Designing a minibinder against a Hymenobacter DUF4258 protein

The target is a DUF4258 domain-containing protein from Hymenobacter. Its binding site spans several strands, the adjoining loops and a helical edge, and mixes hydrophobic and charged side chains.

Target sequence: MVCVSLELIAHVLQRLFTRGISVADVEETIHQGSIIKRYDDDKPFPSVLLLHFVLERPLHPVVAQDPATGICVAVTVYEPDPLLWNADFTEKIRT

The starting minibinder, of 91 residues: MSKLKKAVRKAIEEKIKEAKENGIKKVTLYVRVKEGGVIIAMQDENGNVDFFFVGEDYNDQDYDTPLLEFSITVDSDEELEKALKKIYKKL

A model of the two together, with the target as the first chain:
């Protein structure tokens, strides 16, 4: 996806440090990653769940984009748990 | 009242106070409740949006949780209390 700029909320920045994920890893995911879910009706802005592998680590950011400005906000970022996600990290394992 | 409920109230009250100090009269809150926390977007009447999170930790890797939406007049304690009561029921 293409963003005019990327904002990371303070909580996301704190969690990046505690999980060993860099801001650059998140930026790489947004620019090179695949959209695996779309939330076109999300408010206040439509959002997407992305997937990318950085040095073989899977990353899942949720990114909202203001359609008027093109500014993106990383609302959450995590490394998907292989016990909760399928082998490709594209779908949750059904219970 | 739980620690999380108190933190949610405080965070929302502080953001509404900031909006009021900037001349904003109405805001919309978009709220997602996660295990251990709350993701909130506050949109003012000019369309500006502030995203913030309240909570310590969460392990929930699912963004599909329902979105709660509240329109609040910044001077209305009643509208704020109604929104908080509905949010608290989900915590």
């Amino acid at each position: 996806m293409v963003c005019v700029s990327l904002e990371l909320i303070a909580h996301v920045l704190q969690r990046l440090f505690t999980r060993g994920i860099s801001v650059a890893d998140v930026e790489e995911t947004i620019h090179q990653g695949s959209i695996i879910k779309r939330y076109d009706d999300d408010k206040p802005f439509p959002s997407v769940l992305l997937l990318h592998f950085v040095l073989e680590r899977p990353l899942h950011p949720v990114v909202a984009q203001d359609p008027a400005t093109g500014i993106c906000v990383a609302v959450t970022v995590y490394e998907p748990d292989p016990l909760l996600w399928n082998a490709d990290f594209t779908e949750k394992i059904r219970t | 009242m739980s620690k999380l409920k108190k933190a949610v109230r405080k965070a929302i009250e502080e953001k509404i106070k900031e909006a009021k100090e900037n001349g904003i009269k109405k805001v919309t809150l978009y709220v997602r409740v996660k295990e251990g926390g709350v993701i909130i977007a506050m949109q003012d009447e000019n369309g500006n949006v502030d995203f913030f999170f309240v909570g310590e930790d969460y392990n929930d890797q699912d963004y599909d949780t329902p979105l709660l939406e509240f329109s609040i007049t910044v001077d209305s304690d009643e509208e704020l209390e109604k929104a908080l009561k509905k949010i608290y029921k989900k915590l």

All structures and outcomes here are predicted by computation, and none has been checked in the laboratory. Each variant is compared with the parent sequence, meaning the best design up to that point. Residues belong to the binder unless identified as the target's.

What does p.Phe53Ser/p.Tyr63Arg do to the starting design? The pair is predicted to be tolerated, without displacing the parent sequence. On strand 3, Ser53 still touches target His11 and adds a hydrogen bond to it. In the loop after that strand, Arg63 keeps the tyrosine's packing against target Tyr39 and Val62, turns a hydrogen bond with target Asp42 into a salt bridge, and bonds to target Ser47. Lost links from Asp57 to target Arg15 and from Tyr58 to target Thr76 may offset these gains.

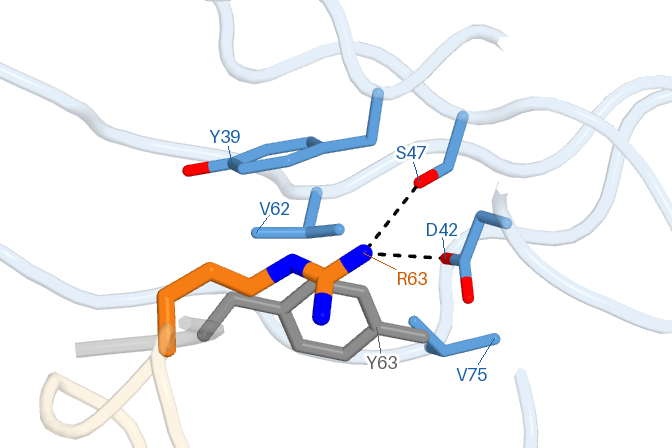
p.Tyr63Arg near target Tyr39, Asp42, Ser47 and Val62, with the old side chain gray, the new one orange and target residues blue. In every panel, a dashed line is a polar contact in that particular model; the text follows the consensus of the predictions, so the two can differ.

How does p.Phe51Tyr/p.Tyr58Phe/p.Leu67Gln fare? It scores level with the parent sequence and is set aside. Tyr51, on strand 3, covers the same hydrophobic patch as phenylalanine: target Pro44, Phe45, Val73 and Val75. Phe58 lacks the hydroxyl and loses the bond to target Thr76, though its backbone bonds to target Arg15. On strand 4, Gln67 gives up leucine's contact with target Lys43.

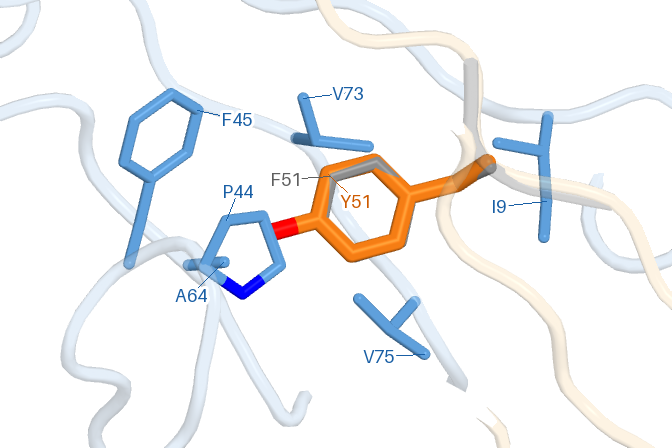
p.Phe51Tyr among target Pro44, Phe45, Val73 and Val75.

What follows from p.Tyr30Gln/p.Gln43Leu/p.Gln61Ile? The modelled interface deteriorates sharply. Loop residue Gln61 hydrogen-bonds to target Trp85, Lys92 and the backbone of target Glu79 and Asp81. Isoleucine, with no polar side-chain atoms, merely rests against target Thr76 and Tyr78. Since Gln30 preserves contact with target Lys43 and Pro44, and Leu43 gains packing on that proline, the lost network is the likeliest cause, although it is not isolated.

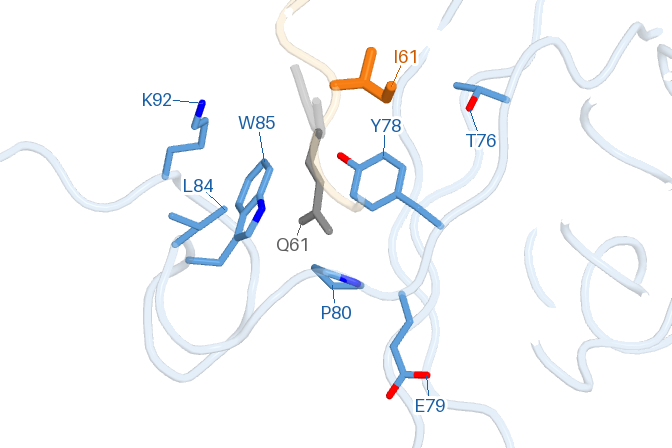
p.Gln61Ile beside target Thr76, Tyr78, Trp85 and Lys92.

Does p.Tyr30Trp/p.Asp64Glu shift the prediction? The result is neutral, and the parent sequence stays. On strand 1, Trp30 lies against target Lys43 and Pro44 as tyrosine does. The longer Glu64 loses aspartate's salt bridge to target Lys37 and hydrogen bond to target Tyr39, while new contacts around target Asp42 and Lys43 perhaps compensate.

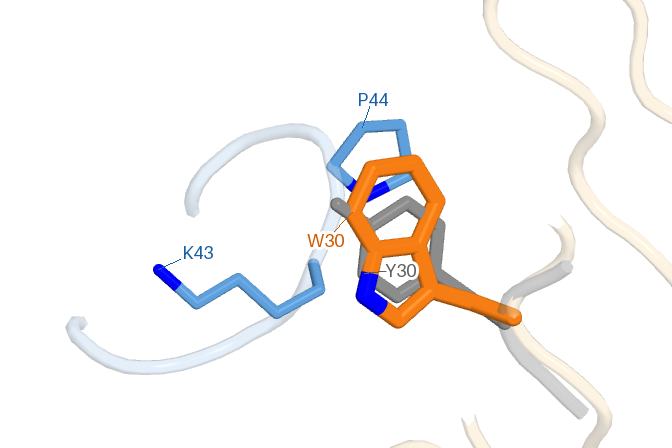
p.Tyr30Trp next to target Lys43 and Pro44.

What is the effect of p.Val49Ala/p.Phe51Tyr/p.Asp60Glu? The modelled interface improves, and this variant becomes the parent sequence. The smaller Ala49 still meets target Pro44 and Phe45, and its strand neighbour Tyr51 adds target Ala64 to its patch. In the loop, Asp60 has no stable partner, whereas glutamate, one carbon longer, hydrogen-bonds to target Thr76. Better fit and longer reach may both contribute.

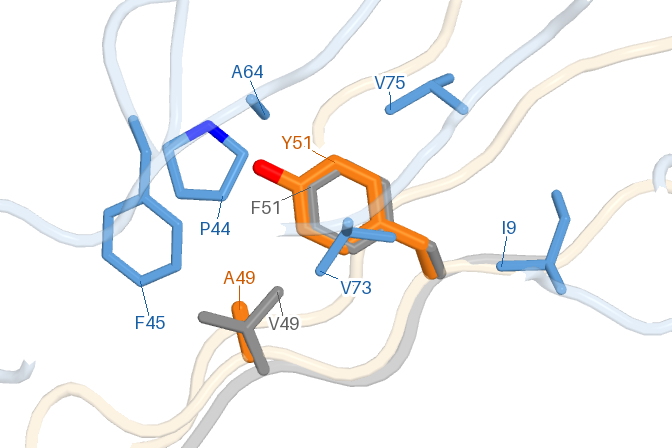
p.Val49Ala/p.Phe51Tyr facing target Pro44, Phe45, Ala64, Val73 and Val75.

Where does p.Asp62Asn/p.Tyr63Leu leave the design? It scores about the same and is not kept. Neutral Asn62 forfeits the salt bridge to target Lys92, and Leu63 leaves target Tyr39, Asp42 and Val62 for target Leu49. Asp64 also loses its bridge to target Lys37. The contacts do not explain why these losses cost so little.

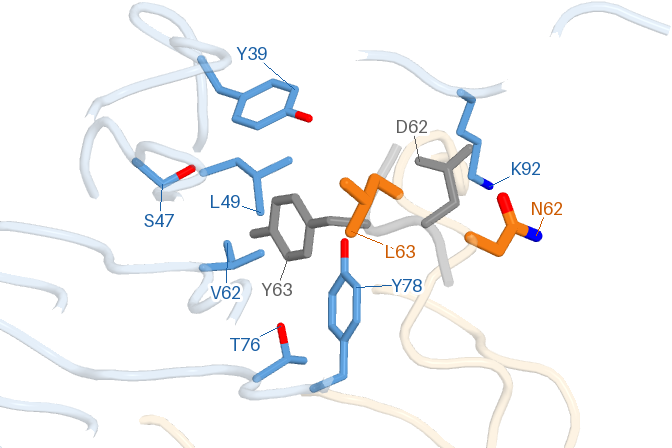
p.Asp62Asn/p.Tyr63Leu with target Tyr39, Leu49, Val62 and Lys92.

What happens with p.Ala41Gln/p.Phe53Tyr/p.Tyr58Phe? This variant scores far below the parent sequence. Tyr53 gains contacts with target Ile9 and Val75, but Phe58 only grazes target His11 and Arg15, and Tyr51 loses target Phe45. On strand 2, Gln41 puts a longer, polar side chain where alanine meets target Pro44. As Phe58 is tolerated in an earlier variant, crowding of the hydrophobic patch is a plausible explanation.

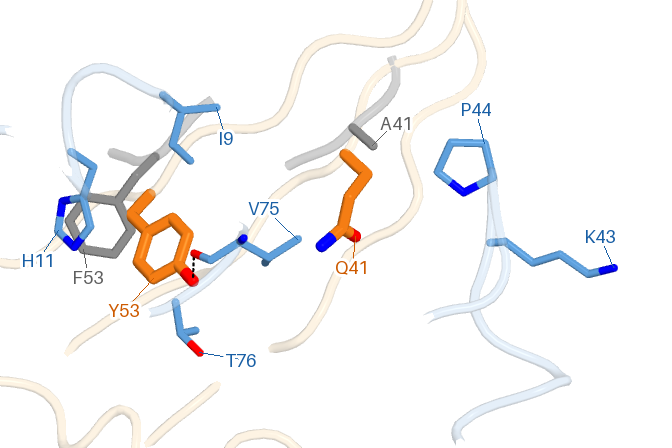
p.Ala41Gln/p.Phe53Tyr near target Ile9, His11, Pro44 and Val75.

How does the design respond to p.Ile39Val/p.Gly47Pro/p.Tyr58Asp? The combination is predicted to be damaging. Val39 retains contact with target Val75, and Pro47, like glycine, hardly reaches target Phe45. The clearest change is in the loop, where Asp58 loses the ring's packing against target His11 and Arg15. Its charge might seem to suit the arginine, but no salt bridge forms.

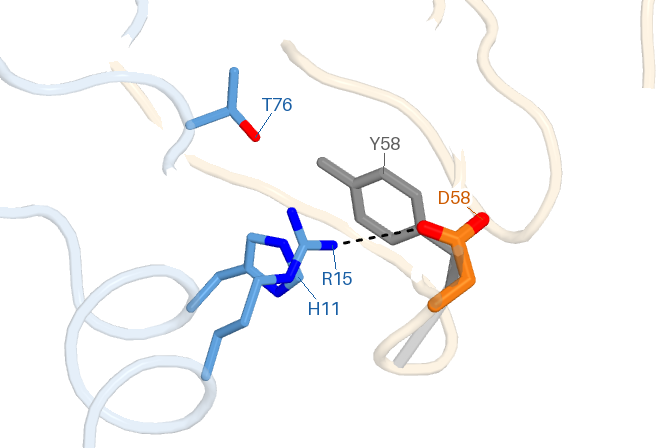
p.Tyr58Asp beside target His11, Arg15 and Thr76.

What comes of p.Tyr51Trp/p.Phe52Leu/p.Phe53Trp? The modelled interface holds steady, so the parent sequence is retained. Trp51 extends the existing packing to target Ile9, while Leu52 loses a marginal contact there. Trp53 keeps target His11 and adds target Val75 and Thr76, with a hydrogen bond to the valine's backbone. There appears to be room for large rings, though added contact brings no net gain.

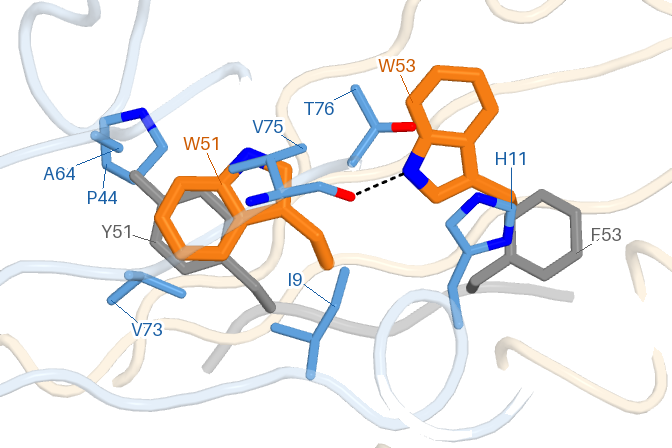
p.Tyr51Trp/p.Phe53Trp among target Ile9, His11, Pro44, Val75 and Thr76.

How does p.Tyr30Thr/p.Glu60Leu/p.Gln61Arg compare? It scores below the parent sequence. Thr30 keeps target Lys43 but loses target Pro44, and Leu60 trades the hydrogen bond to target Thr76 for packing on target His11. Arg61 makes neither of glutamine's bonds to target Asp81 and Trp85, perhaps because it is too long and its side chain cannot accept a hydrogen bond. Tyr58 loses its packing too, so the cost may be shared.

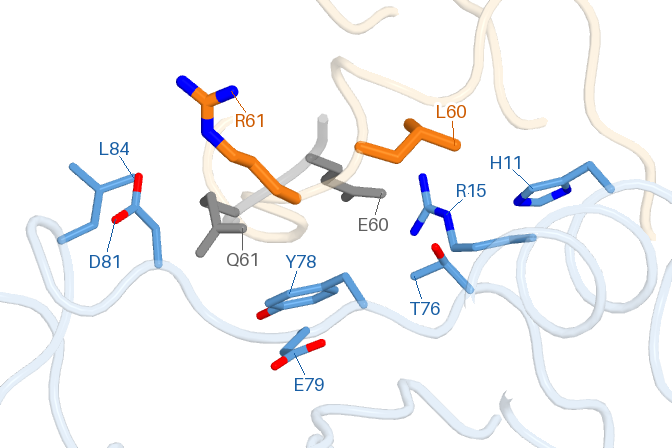
p.Glu60Leu/p.Gln61Arg near target His11, Thr76, Tyr78 and Asp81.

What about p.Arg32Glu/p.Gln61Asn? These substitutions are predicted to be severely damaging. The binder can no longer be placed reliably, so only the old contacts offer clues. Arg32, on strand 1, forms a salt bridge with target Asp42, which glutamate would be expected to repel. Asn61 keeps the amide but may be too short to reach target Asp81 and Trp85.

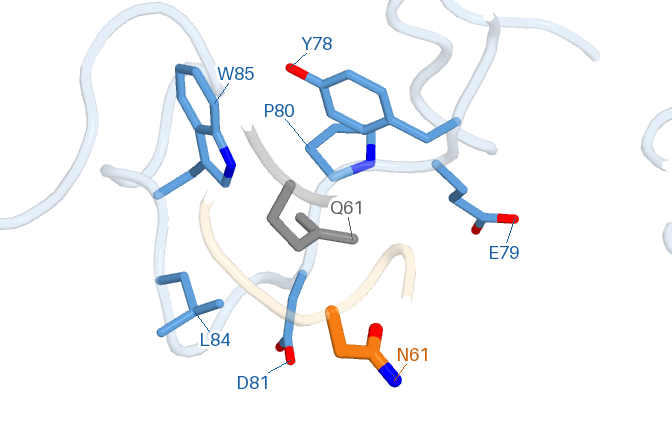
p.Gln61Asn laid onto the parent sequence's pose, beside target Tyr78, Pro80, Asp81 and Trp85.

Does p.Tyr58Phe/p.Gln61Glu make a difference? It is predicted to be tolerated, though it is not carried forward. Glu61 matches glutamine in length and keeps hydrogen bonds to target Trp85 and the backbone of target Asp81, suggesting that reach and an accepting oxygen are what count. Phe58 moves from target His11 and Arg15 to target Thr76.

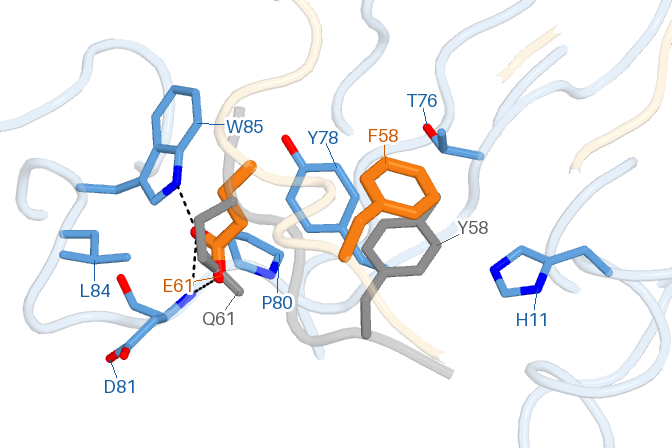
p.Tyr58Phe/p.Gln61Glu with target His11, Thr76, Asp81 and Trp85.

What does p.Ala49Leu/p.Asp57Gln bring? The modelled interface deteriorates greatly. Leu49 still contacts target Pro44 and Phe45, but Gln43 loses that proline and Tyr51 loses target Phe45 and Ala64, as though the larger side chain pushes its neighbours off the patch. In the loop, Gln57 gives up aspartate's salt bridge to target Arg15. That bridge also disappears in tolerated variants, which points toward crowding.

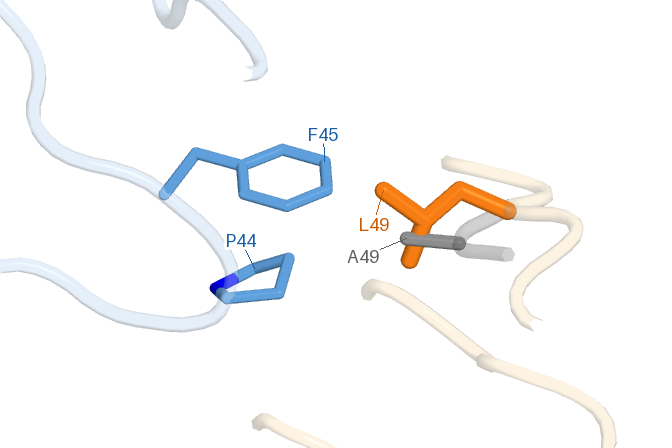
p.Ala49Leu against target Pro44 and Phe45.

How does p.Phe53Thr/p.Leu67Phe turn out? It scores above the parent sequence and takes its place. The small, polar Thr53 maintains contact with target His11. On strand 4, Phe67 lies against target Asp42 as well as target Lys43, whereas leucine reaches only the lysine. The broader ring may cover this target loop better, but either substitution could supply the gain.

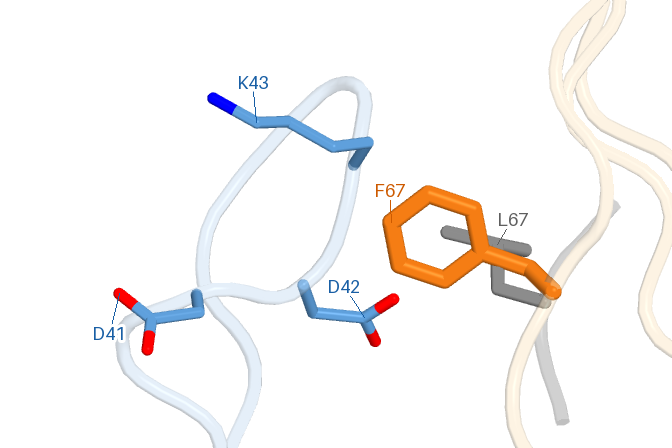
p.Leu67Phe alongside target Asp41, Asp42 and Lys43.

What results from p.Gln43Met/p.Tyr51Phe/p.Glu60Lys? The variant scores far below its parent sequence. Met43 adds contact with target Phe45, and Phe51 keeps tyrosine's partners, although Ile39 loses target Val75. In the current parent sequence, Glu60 forms salt bridges with target Arg15 and Arg19, while Lys60 has no lasting contact. Repulsion between lysine and these arginines is a reasonable inference.

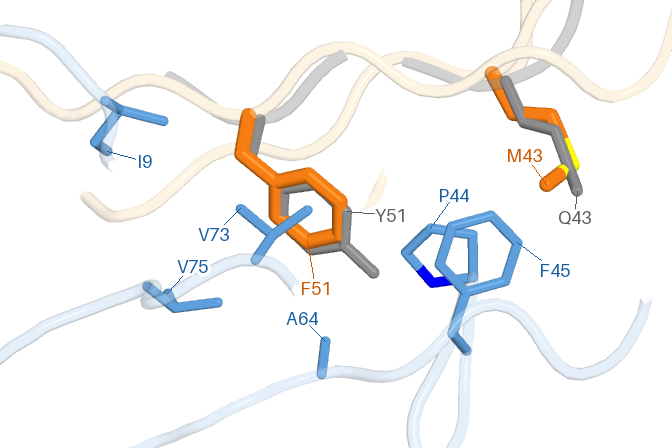
p.Gln43Met/p.Tyr51Phe near target Pro44, Phe45, Ala64 and Val75.

Where does p.Tyr30Phe/p.Lys34Phe stand? The pair is predicted to be advantageous, and both strand 1 substitutions enter the parent sequence. Phe30 meets target Lys43 and Pro44 without needing the hydroxyl, and neither residue at position 34 steadily touches the target. Elsewhere, Tyr58 gains a backbone hydrogen bond to target Arg15, but Asp62 loses its bridge to target Lys92 and Asp50 approaches the like-charged target Glu7. These mixed changes leave the gain unexplained.

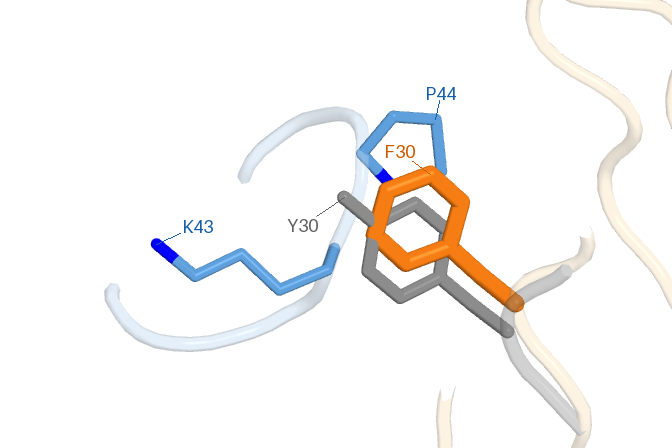
p.Tyr30Phe beside target Lys43 and Pro44.

What does p.Ala41Val/p.Glu60Gly change? The prediction is essentially unmoved, and the parent sequence remains. Val41 touches target Pro44 as alanine does. Gly60 loses the salt bridges to target Arg15 and Arg19, while the backbones of Gly55 and Tyr58 gain hydrogen bonds to target His11. A more flexible loop may make up for the missing charge.

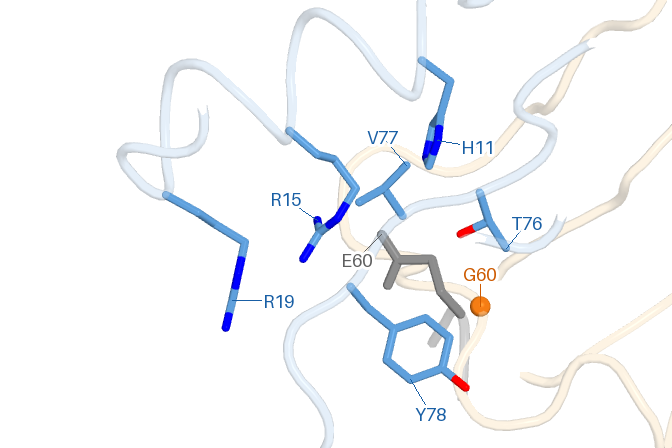
p.Glu60Gly with target His11, Arg15, Arg19, Thr76 and Tyr78.

Which design is best overall? It carries p.Tyr30Phe/p.Lys34Phe/p.Val49Ala/p.Phe51Tyr/p.Phe53Thr/p.Asp60Glu/p.Leu67Phe, scores far above the starting design and has a confidently predicted interface.

Its sequence: MSKLKKAVRKAIEEKIKEAKENGIKKVTLFVRVFEGGVIIAMQDENGNADYFTVGEDYNEQDYDTPFLEFSITVDSDEELEKALKKIYKKL

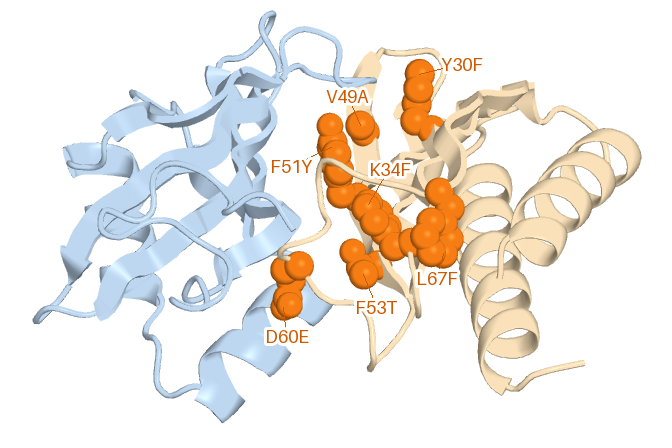
The final complex, with the target pale blue, the binder pale orange and side chains that differ from the start as orange spheres.

What does this target want from a binder? The predictions favor an aromatic ring at binder position 51 over target Pro44, Phe45, Ala64, Val73 and Val75, with small nonpolar residues at 41 and 49 and Ile39 alongside. They also favor a ring at 30 against target Lys43 and Pro44, and Arg32 opposite target Asp42. In the binder's loop, they favor glutamine or glutamate at 61 to bond with target Asp81 and Trp85, and an aromatic residue at 58. Glu60 complements target Arg15 and Arg19, although a glycine variant is tolerated. Positions 53, 62 to 64 and 67 accept more variety.

The predictions disfavor long side chains at 41 and 49, aspartate at 58, lysine at 60, an acid at 32, and isoleucine, arginine or asparagine at 61. Each of these appears alongside other substitutions, so its individual cost remains an inference.